# A nanobody against a DUF3805 protein

An aspartate on an acidic helix stands out at this site on the target, a DUF3805 domain-containing protein from Gammaproteobacteria.

Target sequence: MSDTEMQEVESDWWFIGLPEEWRTEQDDDSILIFDQDELGCISLSTLQAQHGKPATANDVRELVLEVGMRLDDGKACKIGDDYQGWEFETVEEGDYIREWFLHAGDHLLLISYACAEDDRDMDRAAVDQILDSLRLKVSE

Starting nanobody: QLQLVESGGGLVQAGGSLRLSCTASGSTATMGWFRQGPGKEREFVAVIGWESDSIYYVDSVKGRFTISRDNAKNTLYLQMNSLKSEDTAVYYCAAIETLDDATVYWGKGTRVTVSS

That aspartate, target Asp59, initially accepts hydrogen bonds from binder Ser52, Ser54 and Tyr56. All structures and binding outcomes here are computed, and no experiment supports them. Each variant makes substitutions in the parent, the best nanobody so far.

## 1. Positions 32, 49 and 51

What comes of valine in place of Gly32 and leucine in place of both Gly49 and Glu51?

The variant is predicted to bind much more tightly and becomes the parent. Leu49 lies against target Asp59 and Glu62, probably filling space that glycine leaves empty. Val32 trades a backbone hydrogen bond to target Glu66 for packing, while Leu51 gives up a salt bridge to target Arg61. No substitution can be credited alone.

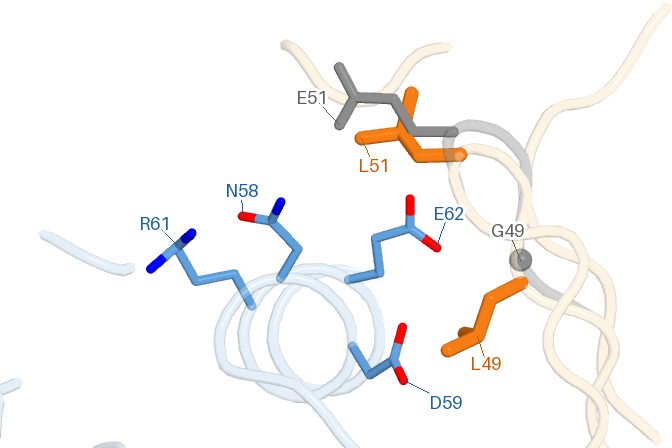
Leucines in place of Glu51 and Gly49 near target Asp59, Arg61 and Glu62, with old side chains gray, new ones orange and target residues blue. Only one of the repeated predictions is pictured each time, with dashes for its possible hydrogen bonds; a bond that most other predictions lack is treated as absent in the text.

## 2. Positions 49, 56 and 99

What about tyrosine in place of Leu49, glycine in place of Tyr56 and serine in place of Leu99?

Predicted binding is much weaker, with no reliable placement of the nanobody. The parent's Tyr56 nestles against target Leu47, Ala55 and Leu108 and hydrogen-bonds to target Asp59, side-chain contacts that glycine cannot supply.

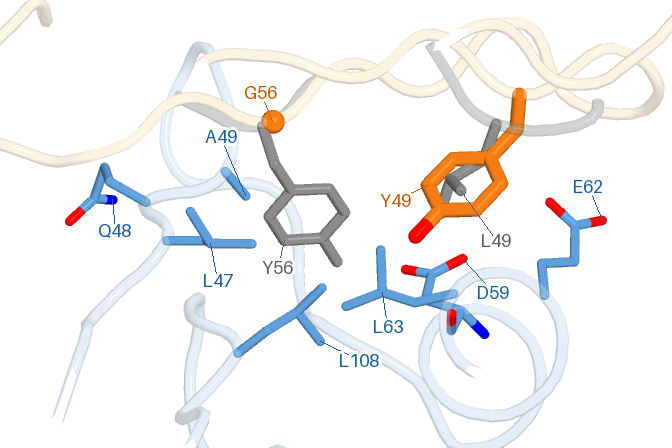
Glycine in place of Tyr56 and tyrosine in place of Leu49, overlaid on the parent's pose near target Leu47, Asp59 and Glu62.

## 3. Positions 30, 56 and 104

How do histidine in place of Thr30, valine in place of Tyr56 and asparagine in place of Val104 fare?

This nanobody is predicted to bind far more weakly, and its position is uncertain. Besides losing the tyrosine ring, it alters residues that hydrogen-bond to target Glu62 (Thr30) and cover target Val67 (Val104).

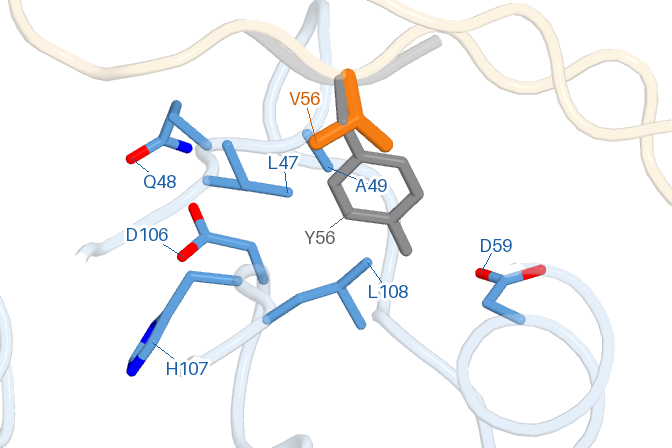
Valine in place of Tyr56, overlaid on the parent's pose near target Leu47, Asp59 and Leu108.

## 4. Positions 56 and 102

What follows from isoleucine in place of Tyr56 and phenylalanine in place of Ala102?

Much weaker binding is predicted, without a trustworthy complex. Isoleucine is hydrophobic but lacks tyrosine's flat ring and hydroxyl. Ala102 only grazes the target, so phenylalanine's effect is unclear.

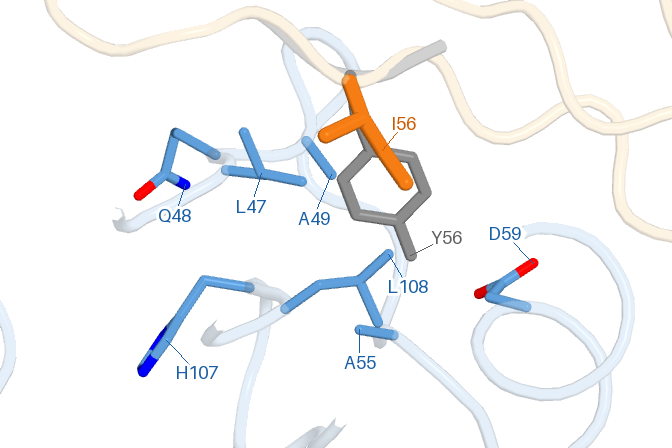
Isoleucine in place of Tyr56 near target Leu47, Ala55 and Asp59.

## 5. Positions 30, 51 and 53

What happens with asparagine in place of Thr30, glutamate in place of Leu51 and glycine in place of Asp53?

Predicted binding is about unchanged, and the parent stays. Glu51 regains the salt bridge to target Arg61, while position 30 moves its hydrogen bond from target Glu62 to target Glu66's backbone. Binder Val32 loses its packing, so gains and losses may cancel.

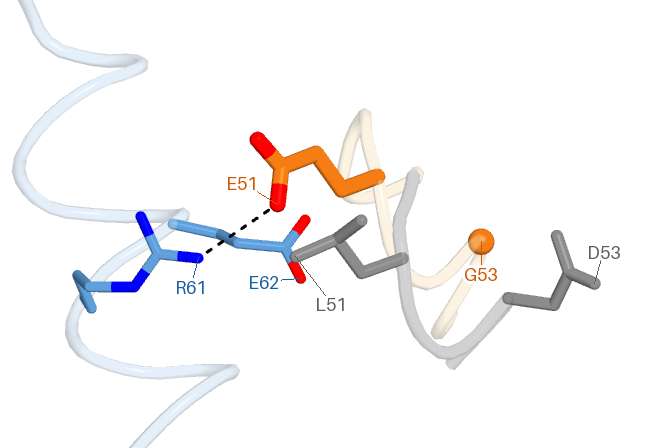
Glutamate in place of Leu51 and glycine in place of Asp53, with target Arg61 and Glu62.

## 6. Positions 49 and 95

How about tyrosine in place of Leu49 and lysine in place of Ala95?

The variant is expected to bind much more weakly and finds no convincing fit. Tyrosine may crowd the helix where leucine sits, and lysine may be too long for a position whose backbone bonds to target Glu66.

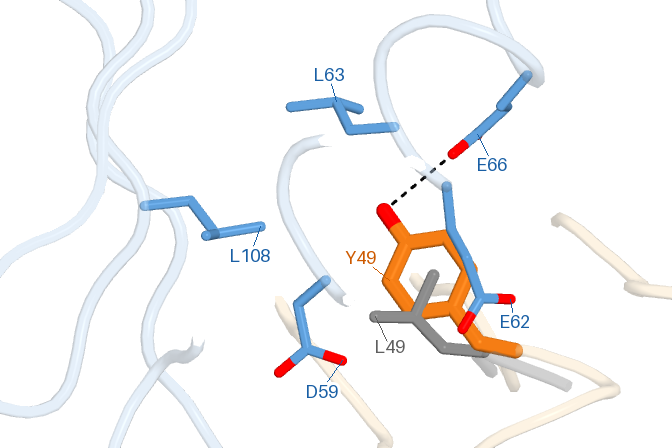
Tyrosine in place of Leu49 near target Asp59, Glu62 and Leu63.

## 7. Positions 49, 52 and 56

What do aspartate in place of Leu49, alanine in place of Ser52 and phenylalanine in place of Tyr56 do?

Together they weaken predicted binding. Phe56 keeps most of the ring's packing, but neither it nor Ala52 hydrogen-bonds to target Asp59. Asp49 scarcely reaches target Glu62, perhaps because like charges repel.

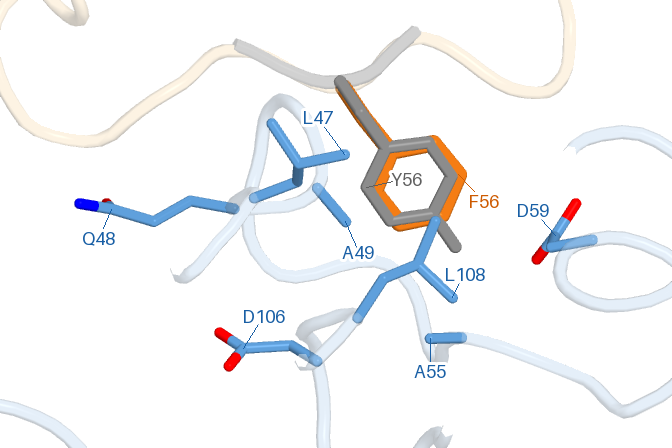
Phenylalanine in place of Tyr56 near target Leu47, Asp59 and Leu108.

## 8. Positions 51 and 52

What about glutamate in place of Leu51 and threonine in place of Ser52?

This variant is predicted to bind more tightly and becomes the parent. Glu51 pairs with target Arg61 despite the nearby negative charge of target Glu62, and Thr52 keeps the hydrogen bond to target Asp59. The salt bridge may help, although it brings no net gain in variant 5.

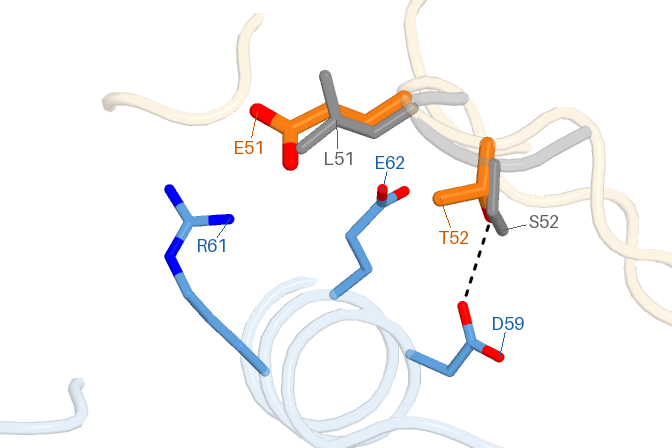
Glutamate in place of Leu51 and threonine in place of Ser52 near target Asp59, Arg61 and Glu62.

## 9. Positions 31, 56 and 96

What comes of glutamine in place of Met31 and valine in place of both Tyr56 and Ile96?

Modelled binding is far weaker, with no dependable arrangement. Met31 makes little contact in the parent, so likelier causes are the missing ring and a shorter side chain against target Leu65 and Glu66.

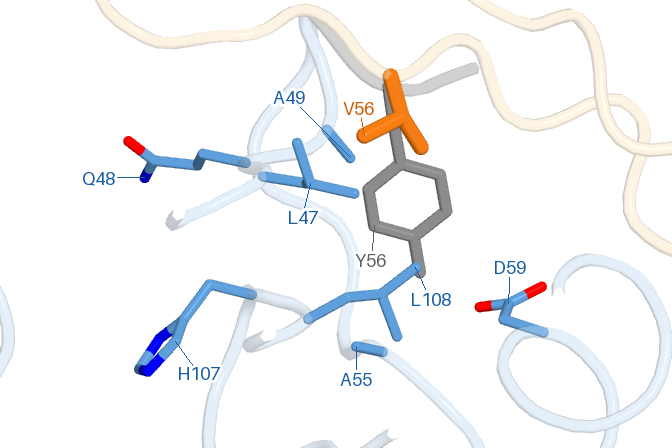
Valine in place of Tyr56 near target Leu47, Ala55 and Asp59.

## 10. Positions 55, 56 and 99

How do serine in place of Ile55, leucine in place of Tyr56 and tyrosine in place of Leu99 fare?

The nanobody is predicted to bind much more weakly and cannot be placed reliably. Leucine probably cannot mimic the ring, though disturbed packing on target Gln50 and Leu65 may contribute.

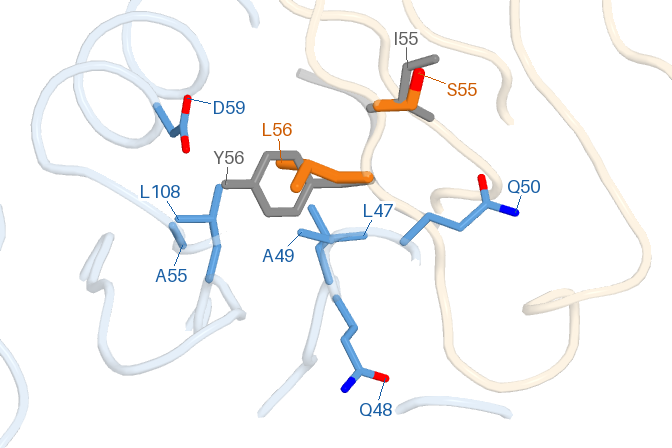
Leucine in place of Tyr56 and serine in place of Ile55 near target Leu47, Gln50 and Asp59.

## 11. Positions 49, 51 and 55

What follows from lysine in place of Leu49, tyrosine in place of Glu51 and leucine in place of Ile55?

Predicted binding weakens sharply, leaving the geometry unresolved. Lysine complements the helix's charge but may pack less well than leucine, and tyrosine cannot form the salt bridge to target Arg61.

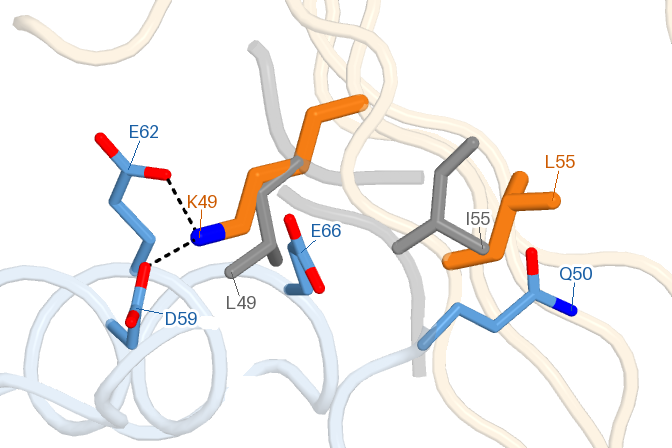
Lysine in place of Leu49 and leucine in place of Ile55 near target Gln50, Asp59 and Glu62.

## 12. Positions 55 and 102

What happens with tyrosine in place of Ile55 and methionine in place of Ala102?

The variant is predicted to bind more weakly. Tyr55 preserves the contacts with target Gln50, and Met102 reaches target Leu65. However, binder Ile96 leaves that leucine, and binder Thr30 and Leu99 lose contacts with target Glu62, which may outweigh the gain.

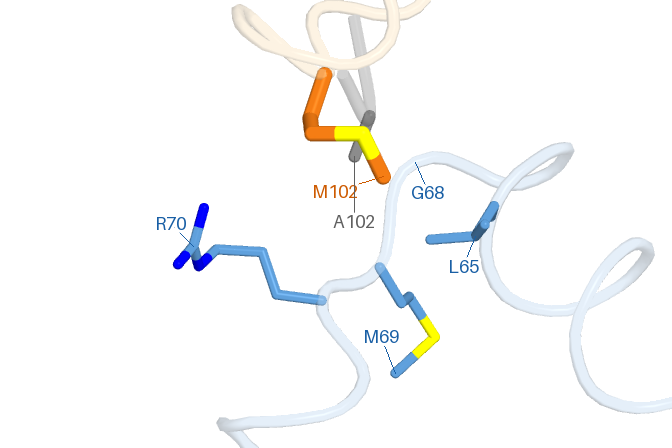
Methionine in place of Ala102 near target Leu65 and Gly68.

## 13. Positions 52 and 56

How about tryptophan in place of Thr52 and asparagine in place of Tyr56?

Far weaker binding is expected, and no credible complex emerges. Both substitutions remove hydroxyls that bond to target Asp59, a plausible cause alongside the lost tyrosine packing.

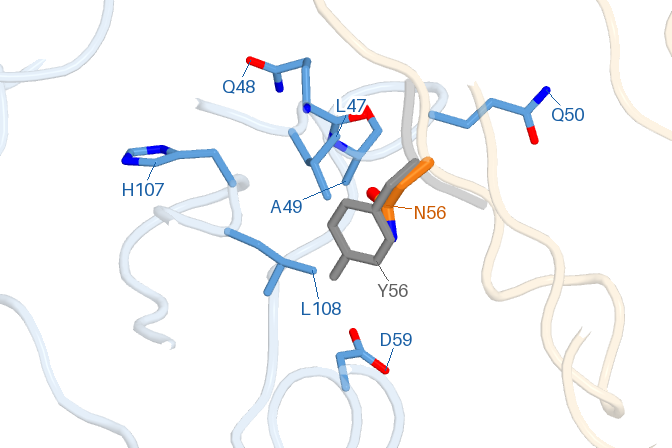
Asparagine in place of Tyr56, overlaid on the parent's pose near target Leu47, Asp59 and Leu108.

## 14. Positions 32, 56 and 102

What do asparagine in place of both Val32 and Tyr56 and tryptophan in place of Ala102 do?

They greatly weaken predicted binding and leave the orientation uncertain. Small, polar asparagine seems ill suited to target Leu47 and Leu108, though the changes beside target Glu66 and Gly68 may also matter.

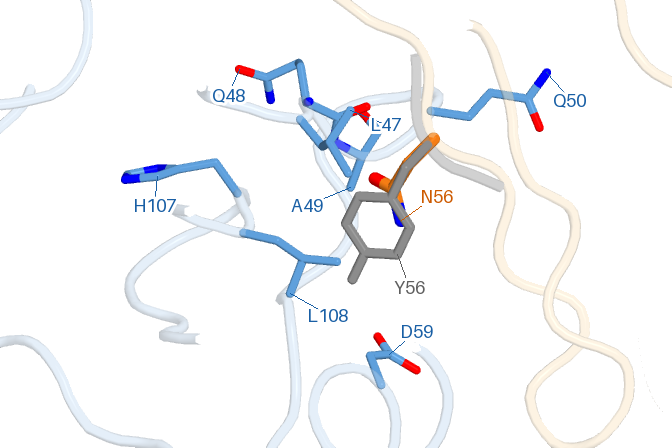
Asparagine in place of Tyr56, superimposed on the parent's pose near target Leu47, Gln48 and Asp59.

## 15. Positions 51, 56 and 95

What about lysine in place of both Glu51 and Ala95, with phenylalanine in place of Tyr56?

This combination is predicted to bind much more weakly. The salt bridge to target Arg61 and the tyrosine's bond to target Asp59 disappear, and Lys95 finds no steady partner. Binder Val32 and Phe44 also lose packing on the helix.

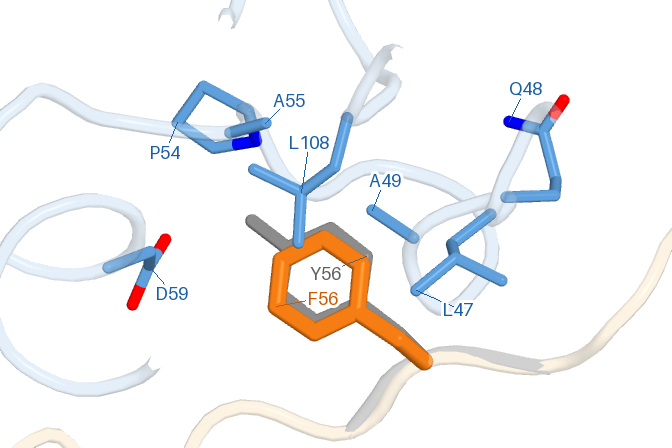
Phenylalanine in place of Tyr56 near target Leu47, Ala55 and Asp59.

## 16. Positions 49 and 52

How do histidine in place of Leu49 and lysine in place of Thr52 fare?

Computed binding is much weaker, with no well-defined complex. Both parent residues touch target Asp59, and their bulkier replacements may not fit around it.

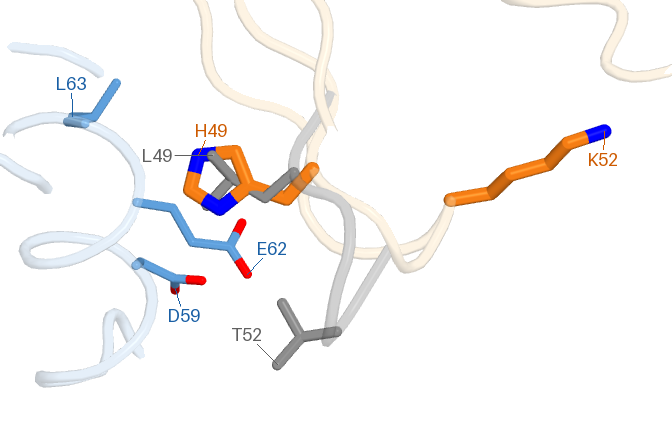
Histidine in place of Leu49 and lysine in place of Thr52 near target Asp59, Glu62 and Leu63.

## 17. Positions 49, 52 and 102

What comes of asparagine in place of Leu49 and tyrosine in place of both Thr52 and Ala102?

The variant is predicted to bind far more weakly. Asn49 and Tyr52 contact target Glu62, and Tyr102 meets target Leu65 and Arg70. These contacts apparently cannot offset losing leucine's packing, threonine's bond to target Asp59 and backbone bonds to target Glu62.

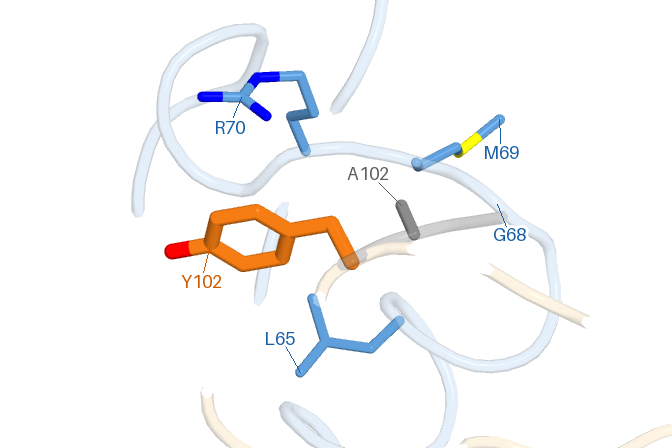
Tyrosine in place of Ala102 near target Leu65 and Arg70.

## 18. Positions 52 and 102

What happens with serine in place of Thr52 and proline in place of Ala102?

Predicted binding holds about level, so the parent stays. Serine keeps the hydrogen bond to target Asp59, suggesting that either small hydroxyl residue serves. Position 102 shifts its packing from target Gly68 to target Leu65.

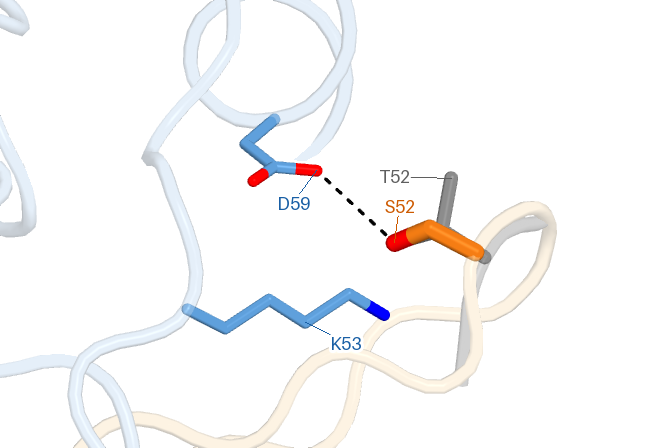
Serine in place of Thr52 near target Lys53 and Asp59.

## What the target wants

The best design overall is variant 8, predicted to bind much more tightly than the start. It carries valine in place of Gly32, leucine in place of Gly49 and threonine in place of Ser52.

Final nanobody: QLQLVESGGGLVQAGGSLRLSCTASGSTATMVWFRQGPGKEREFVAVILWETDSIYYVDSVKGRFTISRDNAKNTLYLQMNSLKSEDTAVYYCAAIETLDDATVYWGKGTRVTVSS

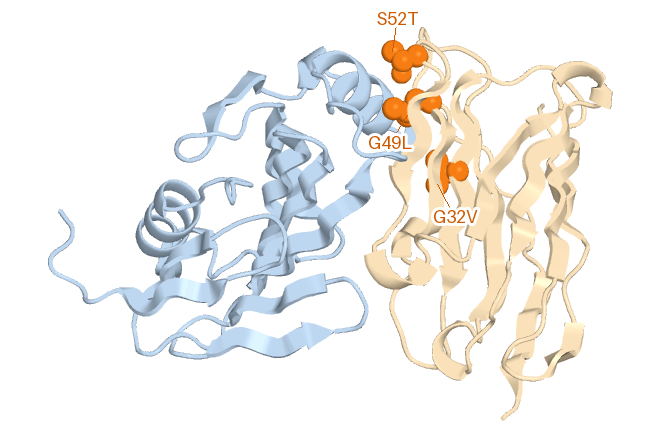
The final complex, with the target pale blue, the binder pale orange and side chains that differ from the start as orange spheres.

Because substitutions always come in groups, preferences at single positions are inferences. The predictions most consistently favor tyrosine at binder position 56, with its ring against target Leu47 and Leu108 and its hydroxyl on target Asp59. Along the helix, they favor binder Leu49 and Val32 for packing, threonine or serine at 52, and glutamate at 51 opposite target Arg61, although leucine is tolerated there.

The favored design also retains backbone hydrogen bonds from binder Ile55 and Tyr57 to target Gln50 and Gln48, hydrophobic packing by binder Phe44, and salt bridges from binder Arg35 and Lys40 to target Asp29 and Asp28.

On the binder, the predictions argue against replacing Tyr56, putting charged, polar or aromatic residues at 49, or adding large side chains at 52 or 102. Although the site is acidic, every variant that adds lysine is predicted to bind much more weakly, suggesting that opposite charge cannot make up for a poor fit.